# Editing a nanobody against an MPN domain-containing protein

The target was an MPN domain-containing protein from Gammaproteobacteria: MAFTSTQAARDWLKLKMAGLEREEFIVLYLNQQNQLIAHETLFTGTINSTEVHPREVVKRALYFNAAAVIIAHNHPSGDPTPSQADKTITLRLMQALALVDIHLLDHLVVGGMEIVSFAERGWL

The starting binder was this nanobody, numbered sequentially: QVQLVESGGGLVQAEGSLRLSCLVSGDGFIGNLLGWYRQAPGKQREFVARILTDRFIDYADSVRGRFTISKDNSKKTLYLQMGSLQPEDTAVYYCRLLAEDIYWGQGTQVTVSS

Modelled complex:
């Protein structure tokens, strides 16, 4: 699947994640034109700093030669409001990826058919 | 306490230039993500530019090539050099610091007349 806009990524994520019964953490790997070149579910279960490992995200992003990434996870409750843990891991990931010249463009939290964007809210 | 104070806004003619400044008092300027957002009347606040380091800078597509974000660590000041201004750039511009928490300035009005 190729994305050329943030809205296309959001629509795809709503369809993929809206009905999930557990938390999944997905990374979208993008080229320099922000087109999707790959995606992976990297972690499942409770999403926090002990479960999400920046070294794994960096390793996979380098494997795909990504210029940028979008990260996403779902809240099975249907409430897309990010937790403090979500905010903490996002900053950690952004800084880790920045060291290898990969831009974390956004973190999208899917709750039901709603999405909260970190970038839109100024959290990224 | 962290405070952000924007300055440099004003009225300018189309194709003109302005330089916005944001002085950050308190902790958190160095090593954290700084940025500019703007809000036009009746619209949602939108991203303009952000900087983590001299080598980590992002721009919104609508301002790329016309605006330049920079910072001075010794003065704890974030800058936005705005060139080739158009009426659609009219908005309140907000400085943002993202650390463990998010901090916003009160905003500075930029008005571009045709």
């Amino acid at each position: 699947m190729a994305f050329t806009s943030t809205q296309a990524a959001r629509d795809w994520l709503k369809l993929k994640m809206a009905g999930l019964e557990r938390e999944e953490f997905i990374v979208l790997y993008l080229n320099q034109q922000n087109q999707l070149i790959a995606h992976e579910t990297l972690f499942t279960g409770t999403i926090n700093s002990t479960e999400v490992h920046p070294r794994e995200v960096v390793k996979r992003a380098l494997y795909f030669n990504a210029a940028a990434v979008i990260i996403a996870h779902n809240h099975p409750s249907g409430d897309p409001t990010p937790s403090q843990a979500d905010k903490t891991i996002t900053l950690r990931l952004m800084q880790a990826l920045a060291l290898v010249d990969i831009h974390l463009l956004d973190h999208l939290v899917v709750g039901g058919m709603e999405i909260v964007s970190f970038a839109e809210r100024g959290w990224l | 306490q962290v405070q952000l104070v924007e300055s440099g806004g004003g009225l300018v003619q189309a194709e003109g230039s302005l330089r916005l400044s944001c002085l950050v008092s308190g902790d958190g300027f160095i090593g954290n993500l700084l940025g500019w957002y703007r809000q036009a009347p009746g619209k949602q606040r939108e991203f303009v530019a952000r900087i983590l380091t001299d080598r980590f800078i992002d721009y919104a597509d609508s301002v790329r090539g016309r605006f330049t974000i920079s910072k001075d660590n010794s003065k704890k000041t974030l800058y936005l050099q705005m060139g080739s201004l158009q009426p659609e750039d009219t908005a309140v511009y907000y400085c943002r610091l993202l650390a463990e928490d998010i901090y916003w300035g009160q905003g500075t009005q930029v008005t571009v007349s045709s």

All structures and binding outcomes described here were predicted by computation, and none came from an experiment.

1. Swapping in L33N was predicted to make the nanobody a stronger binder. In CDR1, leucine had packed against target M94 and L124, which asparagine only grazed. The pose shifted: binder F56 traded target M94 for L105, and binder R50 lost its hydrogen bond to the target L104 backbone and its packing on L124. These contacts did not readily explain the gain. The variant became the template, the design on which further edits were made.

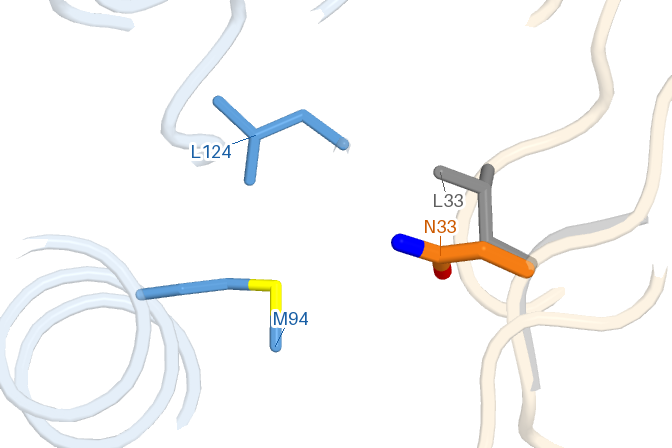
L33N near target M94 and L124, with the old binder laid onto the new pose (old side chain gray, new orange, target residues blue). In every panel, a dashed line is a polar contact in that particular model; the text counts only contacts that most of the models share.

2. Per the model, R96N probably lowered affinity sharply. This CDR3 arginine had hydrogen-bonded to the backbone of target G122 and L124 and rested against G122. With asparagine, which was plausibly too short to reach those atoms, no reliable complex emerged. The template was kept.

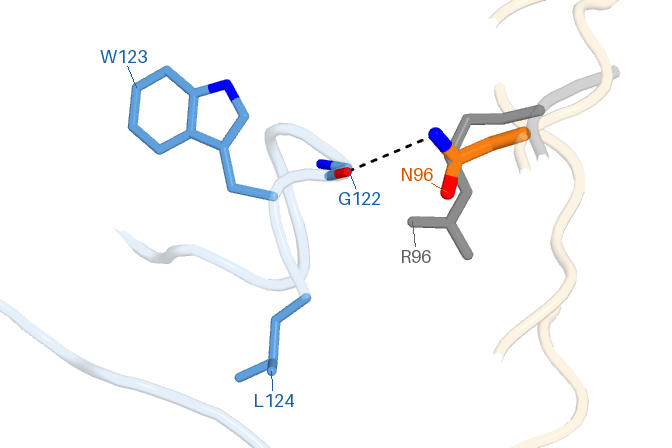
R96N beside target G122, W123 and L124.

3. L52T + R96V probably left the nanobody binding far less tightly, by prediction. Binder L52 in CDR2 had only brushed target H103, L104 and L105, whereas binder R96 made hydrogen bonds that a valine side chain cannot. The variant could not be placed with confidence and was dropped. Round 2 made the lost arginine the likelier cause, although the two edits were not separated.

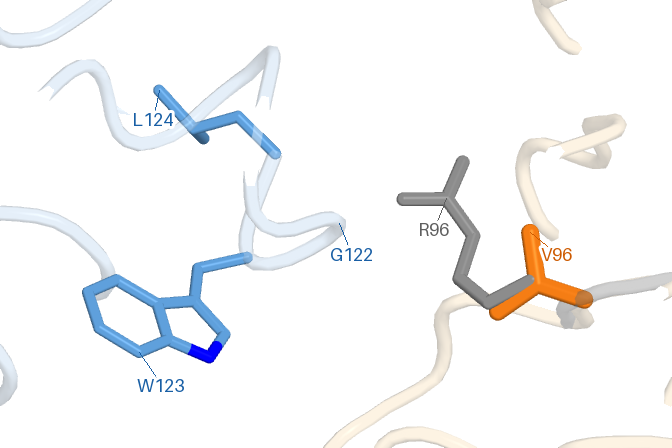
R96V laid onto the earlier pose, with target G122, W123 and L124.

4. Introducing I102D was expected to give a much weaker binder. Binder I102 in CDR3 had lain against target W123, and the variant had no dependable pose. Aspartate is costly to remove from water and presumably made a poor partner for the aromatic ring. Isoleucine stayed.

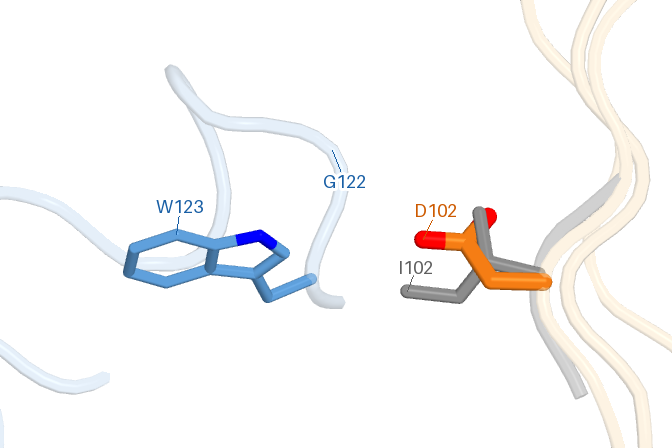
Binder I102D laid onto the earlier pose, with target G122 and W123.

5. In the model, Y59R probably did little to affinity. Neither tyrosine nor arginine at this CDR2 position kept a lasting contact with the target, which may be why the added charge was tolerated. The edit was not carried forward.

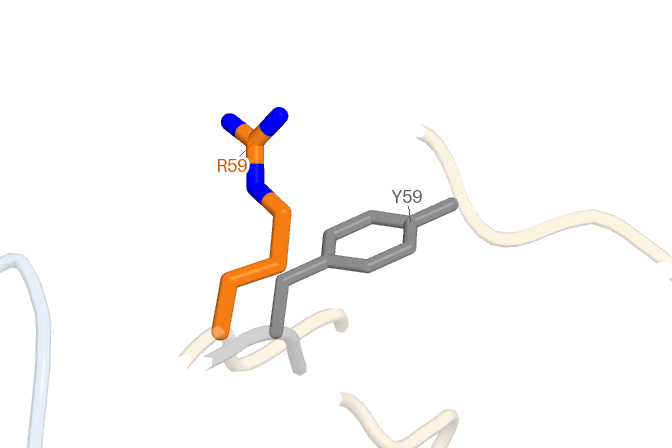
Y59R, with no target residue near enough to draw.

6. R50T probably left the modelled binding much looser. Binder R50 in CDR2 had donated hydrogen bonds to the backbone of target L105 and L124, linking two separate stretches of the chain. Threonine likely could not span that distance, and the placement became uncertain. The template retained arginine.

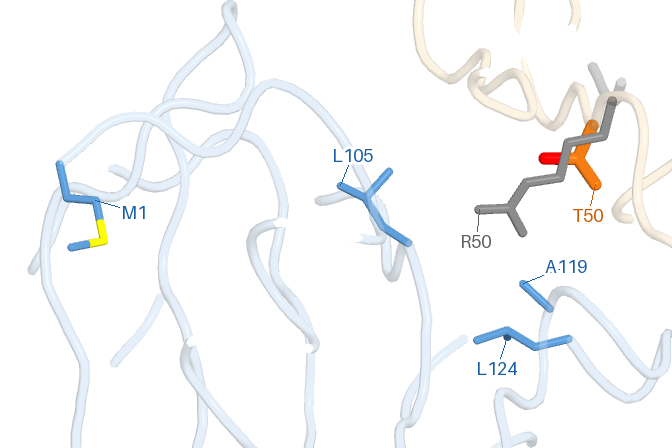
R50T with target M1, L105, A119 and L124.

7. Swapping in F56W + D58G was predicted to leave a far weaker binder. In CDR2, F56 had packed against target H103 and L105, while D58 had no persistent partner in this template. No convincing pose was found, and the pair was discarded. The larger ring may have fitted poorly, or glycine may have loosened the binder's backbone.

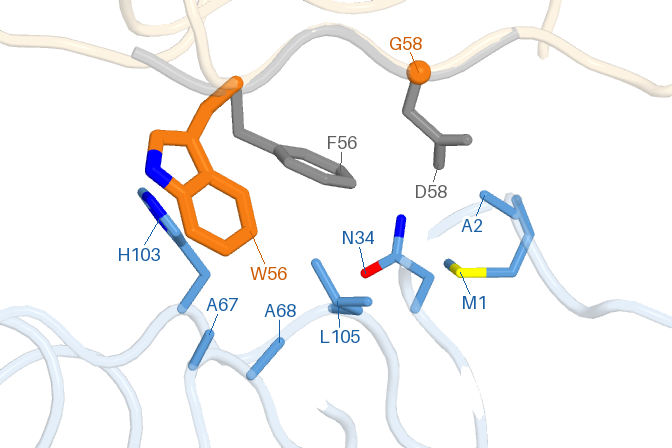
F56W + D58G laid onto the earlier pose, with target residues including H103 and L105.

8. By computation, N33I probably reduced affinity greatly. Binder N33 had made only glancing contact with target M94 and L124, yet isoleucine gave no trustworthy complex. The contacts did not explain this. Since leucine had fitted here at the start, isoleucine's branching next to the backbone was a possible cause. Asparagine remained.

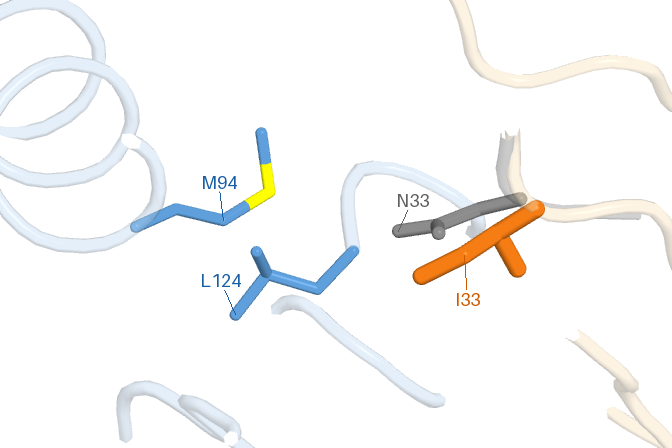
N33I laid onto the earlier pose, with target M94 and L124.

9. F56Y probably left the nanobody binding more tightly in the model. Phenylalanine had packed against target H103 and L105, while tyrosine lay against A98 and H103 and hydrogen-bonded to the L104 backbone. As the pose shifted, binder R50 gained a bond to that same backbone and packing against target L105 and L124, though binder I102 lost target W123. The added hydroxyl seemed to anchor the ring to the target loop. This variant became the template.

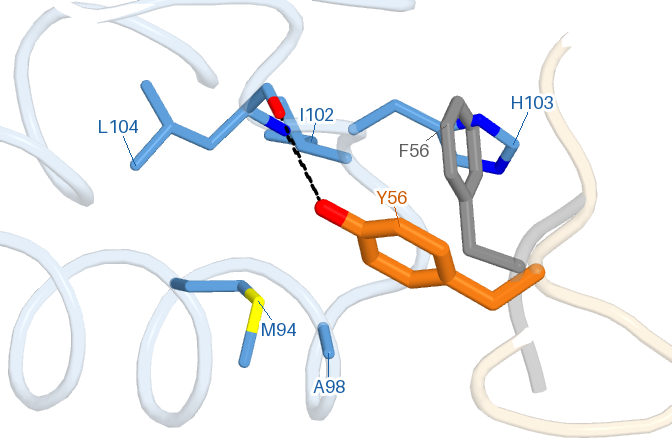
F56Y with target M94, A98, I102, H103 and L104, the old binder laid onto the new pose.

10. Placing I102D in the new template was predicted to produce a much weaker binder. Binder I102 now rested on target G122, but aspartate again left the pose unresolved. The result suggested that this site disfavored a carboxylate in either arrangement, and the edit was set aside.

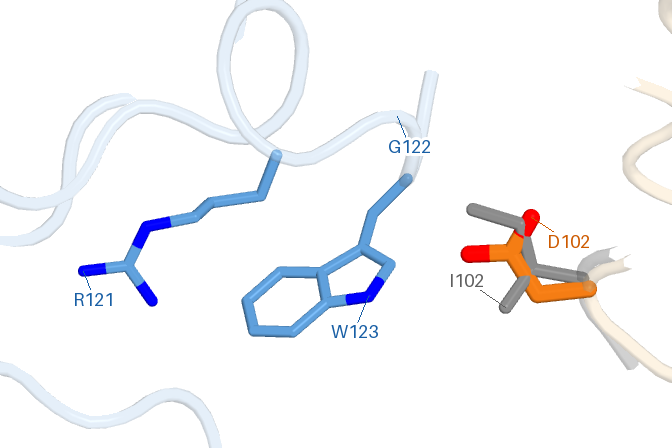
Binder I102D laid onto the earlier pose, with target R121, G122 and W123.

11. Per the model, I102S probably cut affinity severely. With serine replacing the isoleucine that covered target G122, no reliable pose remained. Serine is neutral, so charge alone could not account for the losses at this position, and missing nonpolar bulk fitted better. The template was unchanged.

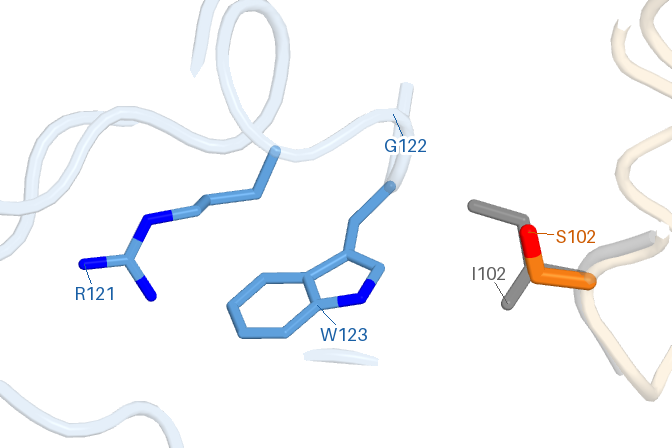
Binder I102S laid onto the earlier pose, with target R121, G122 and W123.

12. Y56G + D58G probably left the nanobody binding far less tightly, as computed. The pair removed the tyrosine's packing and backbone bond, together with the hydrogen bond and packing that binder D58 now made with target H103. The variant had no well-defined placement and was dropped. Lost contacts and added flexibility could both have contributed, and neither edit could be singled out.

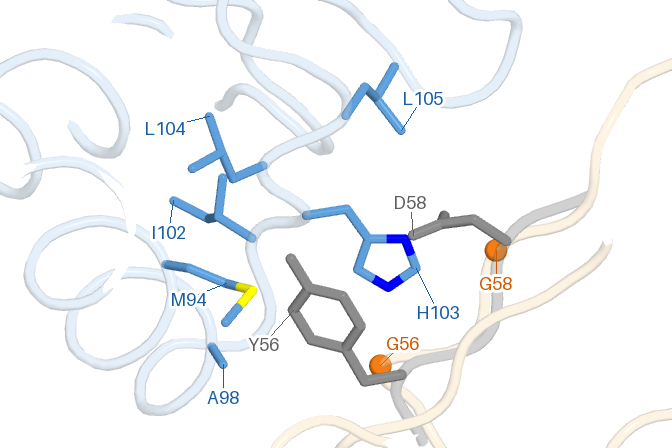
Y56G + D58G with target residues including A98, H103 and L104.

13. Swapping in R96Y was expected to make the nanobody a far weaker binder. Arginine had still been bonded to the backbone of target G122 and L124, and tyrosine yielded no credible complex. A large side chain apparently could not stand in for arginine's flexible reach, positive charge and several hydrogen-bond donors. Binder R96 was kept.

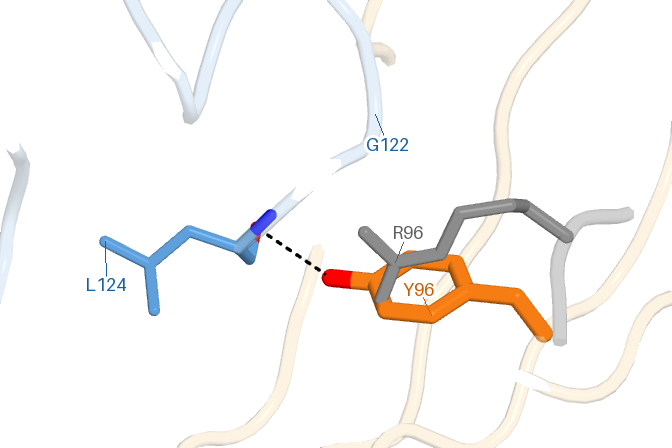
R96Y beside target G122 and L124.

14. According to the model, L52V + I102V probably lowered affinity a great deal. Binder L52 had packed on target M94, whereas V52 met H103 in a shifted pose, and binder V102 scarcely reached target G122. Binder Y56 and D58 lost their hydrogen bonds, and binder R50 its packing on target L105. Trimming two nonpolar side chains seemed to unsettle the wider interface, though each one's share was unknown. Neither edit was retained.

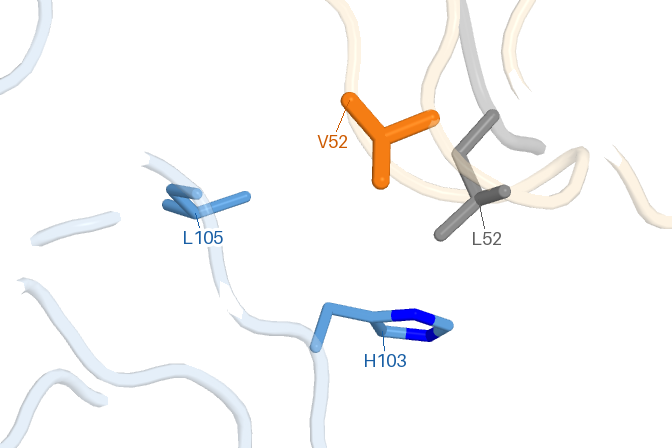
L52V with target H103 and L105, the old binder laid onto the new pose.

15. N33L + A99D probably tightened the predicted binding. Leucine restored packing against target M94 and L124, while binder position 99 in CDR3 only skimmed target L91 both before and after. The backbone of binder G31 gained a hydrogen bond to target Q95, and binder R96 lost its packing on target G122. Leucine plausibly suited the nonpolar patch once Y56 was present, despite round 1, but its effect was not isolated from that of D99. Both edits entered the template.

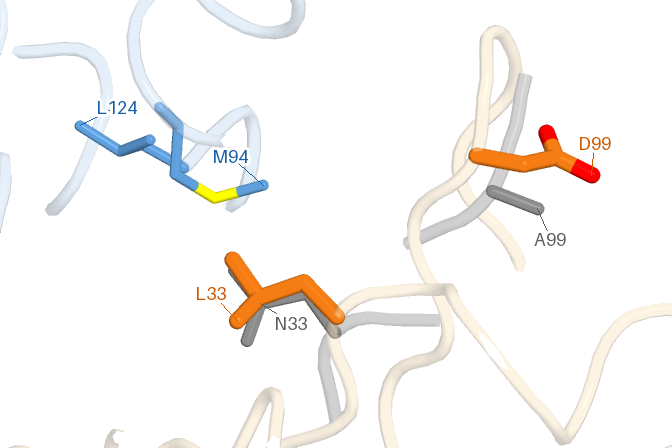
N33L + A99D with target M94 and L124.

16. Introducing L98S was predicted to leave a much weaker binder. Binder L98 in CDR3 had nestled among target L91, W123 and L124. Small, polar serine presumably could not fill this hydrophobic site, and the model found no secure pose. Leucine stayed.

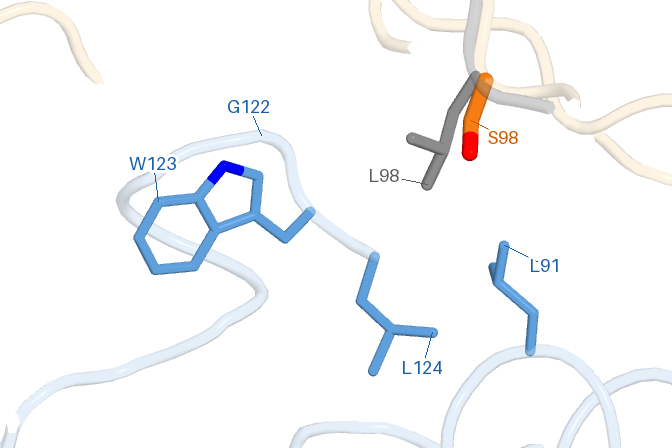
L98S laid onto the earlier pose, with target L91, G122, W123 and L124.

17. Per the model, Y56F probably lowered affinity steeply. Phenylalanine still packed against target A98 and H103 and also met target I102, but it made no hydrogen bond to the target L104 backbone. Because only the hydroxyl was removed, this supported the inference from round 9 that the bond mattered. The template kept tyrosine.

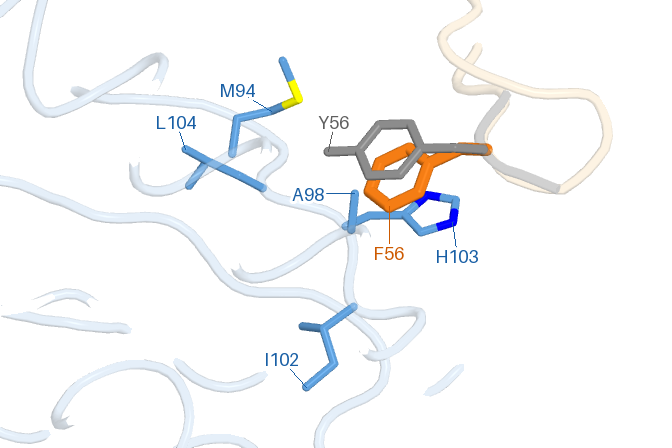
Y56F with target M94, A98, I102, H103 and L104.

18. I57Y + L98W probably left the nanobody binding much less tightly in the model. Binder I57 in CDR2 had lightly touched target H103, while binder L98 sat against target L91, W123 and L124. The variant could not be positioned reliably and was rejected. Tryptophan may have overfilled the leucine's site, but an effect of I57Y could not be excluded.

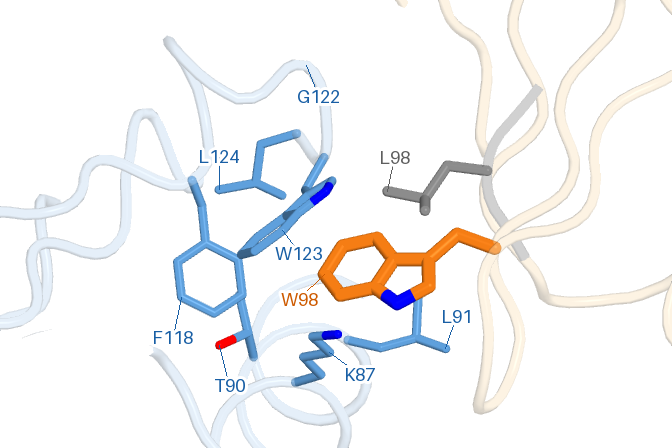
L98W with target residues including L91, F118, W123 and L124.

The best design overall was the template from round 15: QVQLVESGGGLVQAEGSLRLSCLVSGDGFIGNLLGWYRQAPGKQREFVARILTDRYIDYADSVRGRFTISKDNSKKTLYLQMGSLQPEDTAVYYCRLLDEDIYWGQGTQVTVSS

It differed from the start by F56Y + A99D, position 33 having returned to leucine. It was predicted to bind far more strongly than the starting nanobody, and its interface was modelled with confidence.

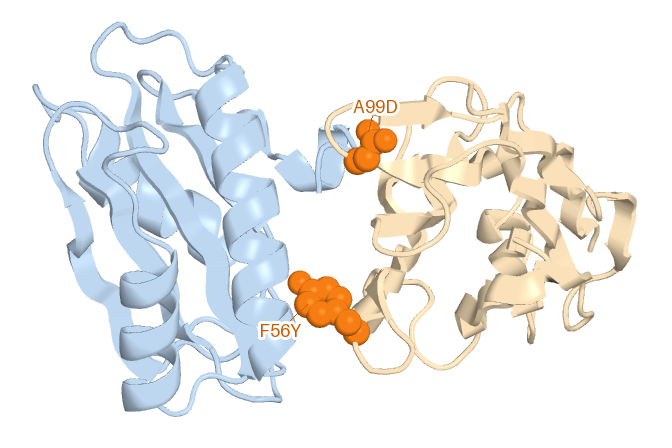
The final complex, with the target pale blue, the binder pale orange and side chains that differ from the start as orange spheres.

The predictions favored a binder that hydrogen-bonded to the backbone of two target loops, one at L104 and L105 and the other at G122 and L124. Arginine at binder position 50 bridged the loops, arginine at 96 held the second, and tyrosine at 56 combined ring packing with a bond to the first. Around these bonds, the model preferred medium-sized aliphatic side chains: binder L98 against target L91, W123 and L124, and binder I102 over target G122. Binder L33 and L52 covered target M94, though the evidence for them was less direct, and the preference at 33 appeared to depend on the rest of the design. Binder D58 bonded to target H103 but was never edited alone.

Other final contacts went untested: binder G31 with target Q95, a salt bridge from binder R55 to target D101, and the binder's framework residues Y37 and W104 around target G122. The predictions argued against replacing R50 or R96, removing the Y56 hydroxyl, putting isoleucine at binder position 33, or placing small polar side chains at binder positions 98 and 102.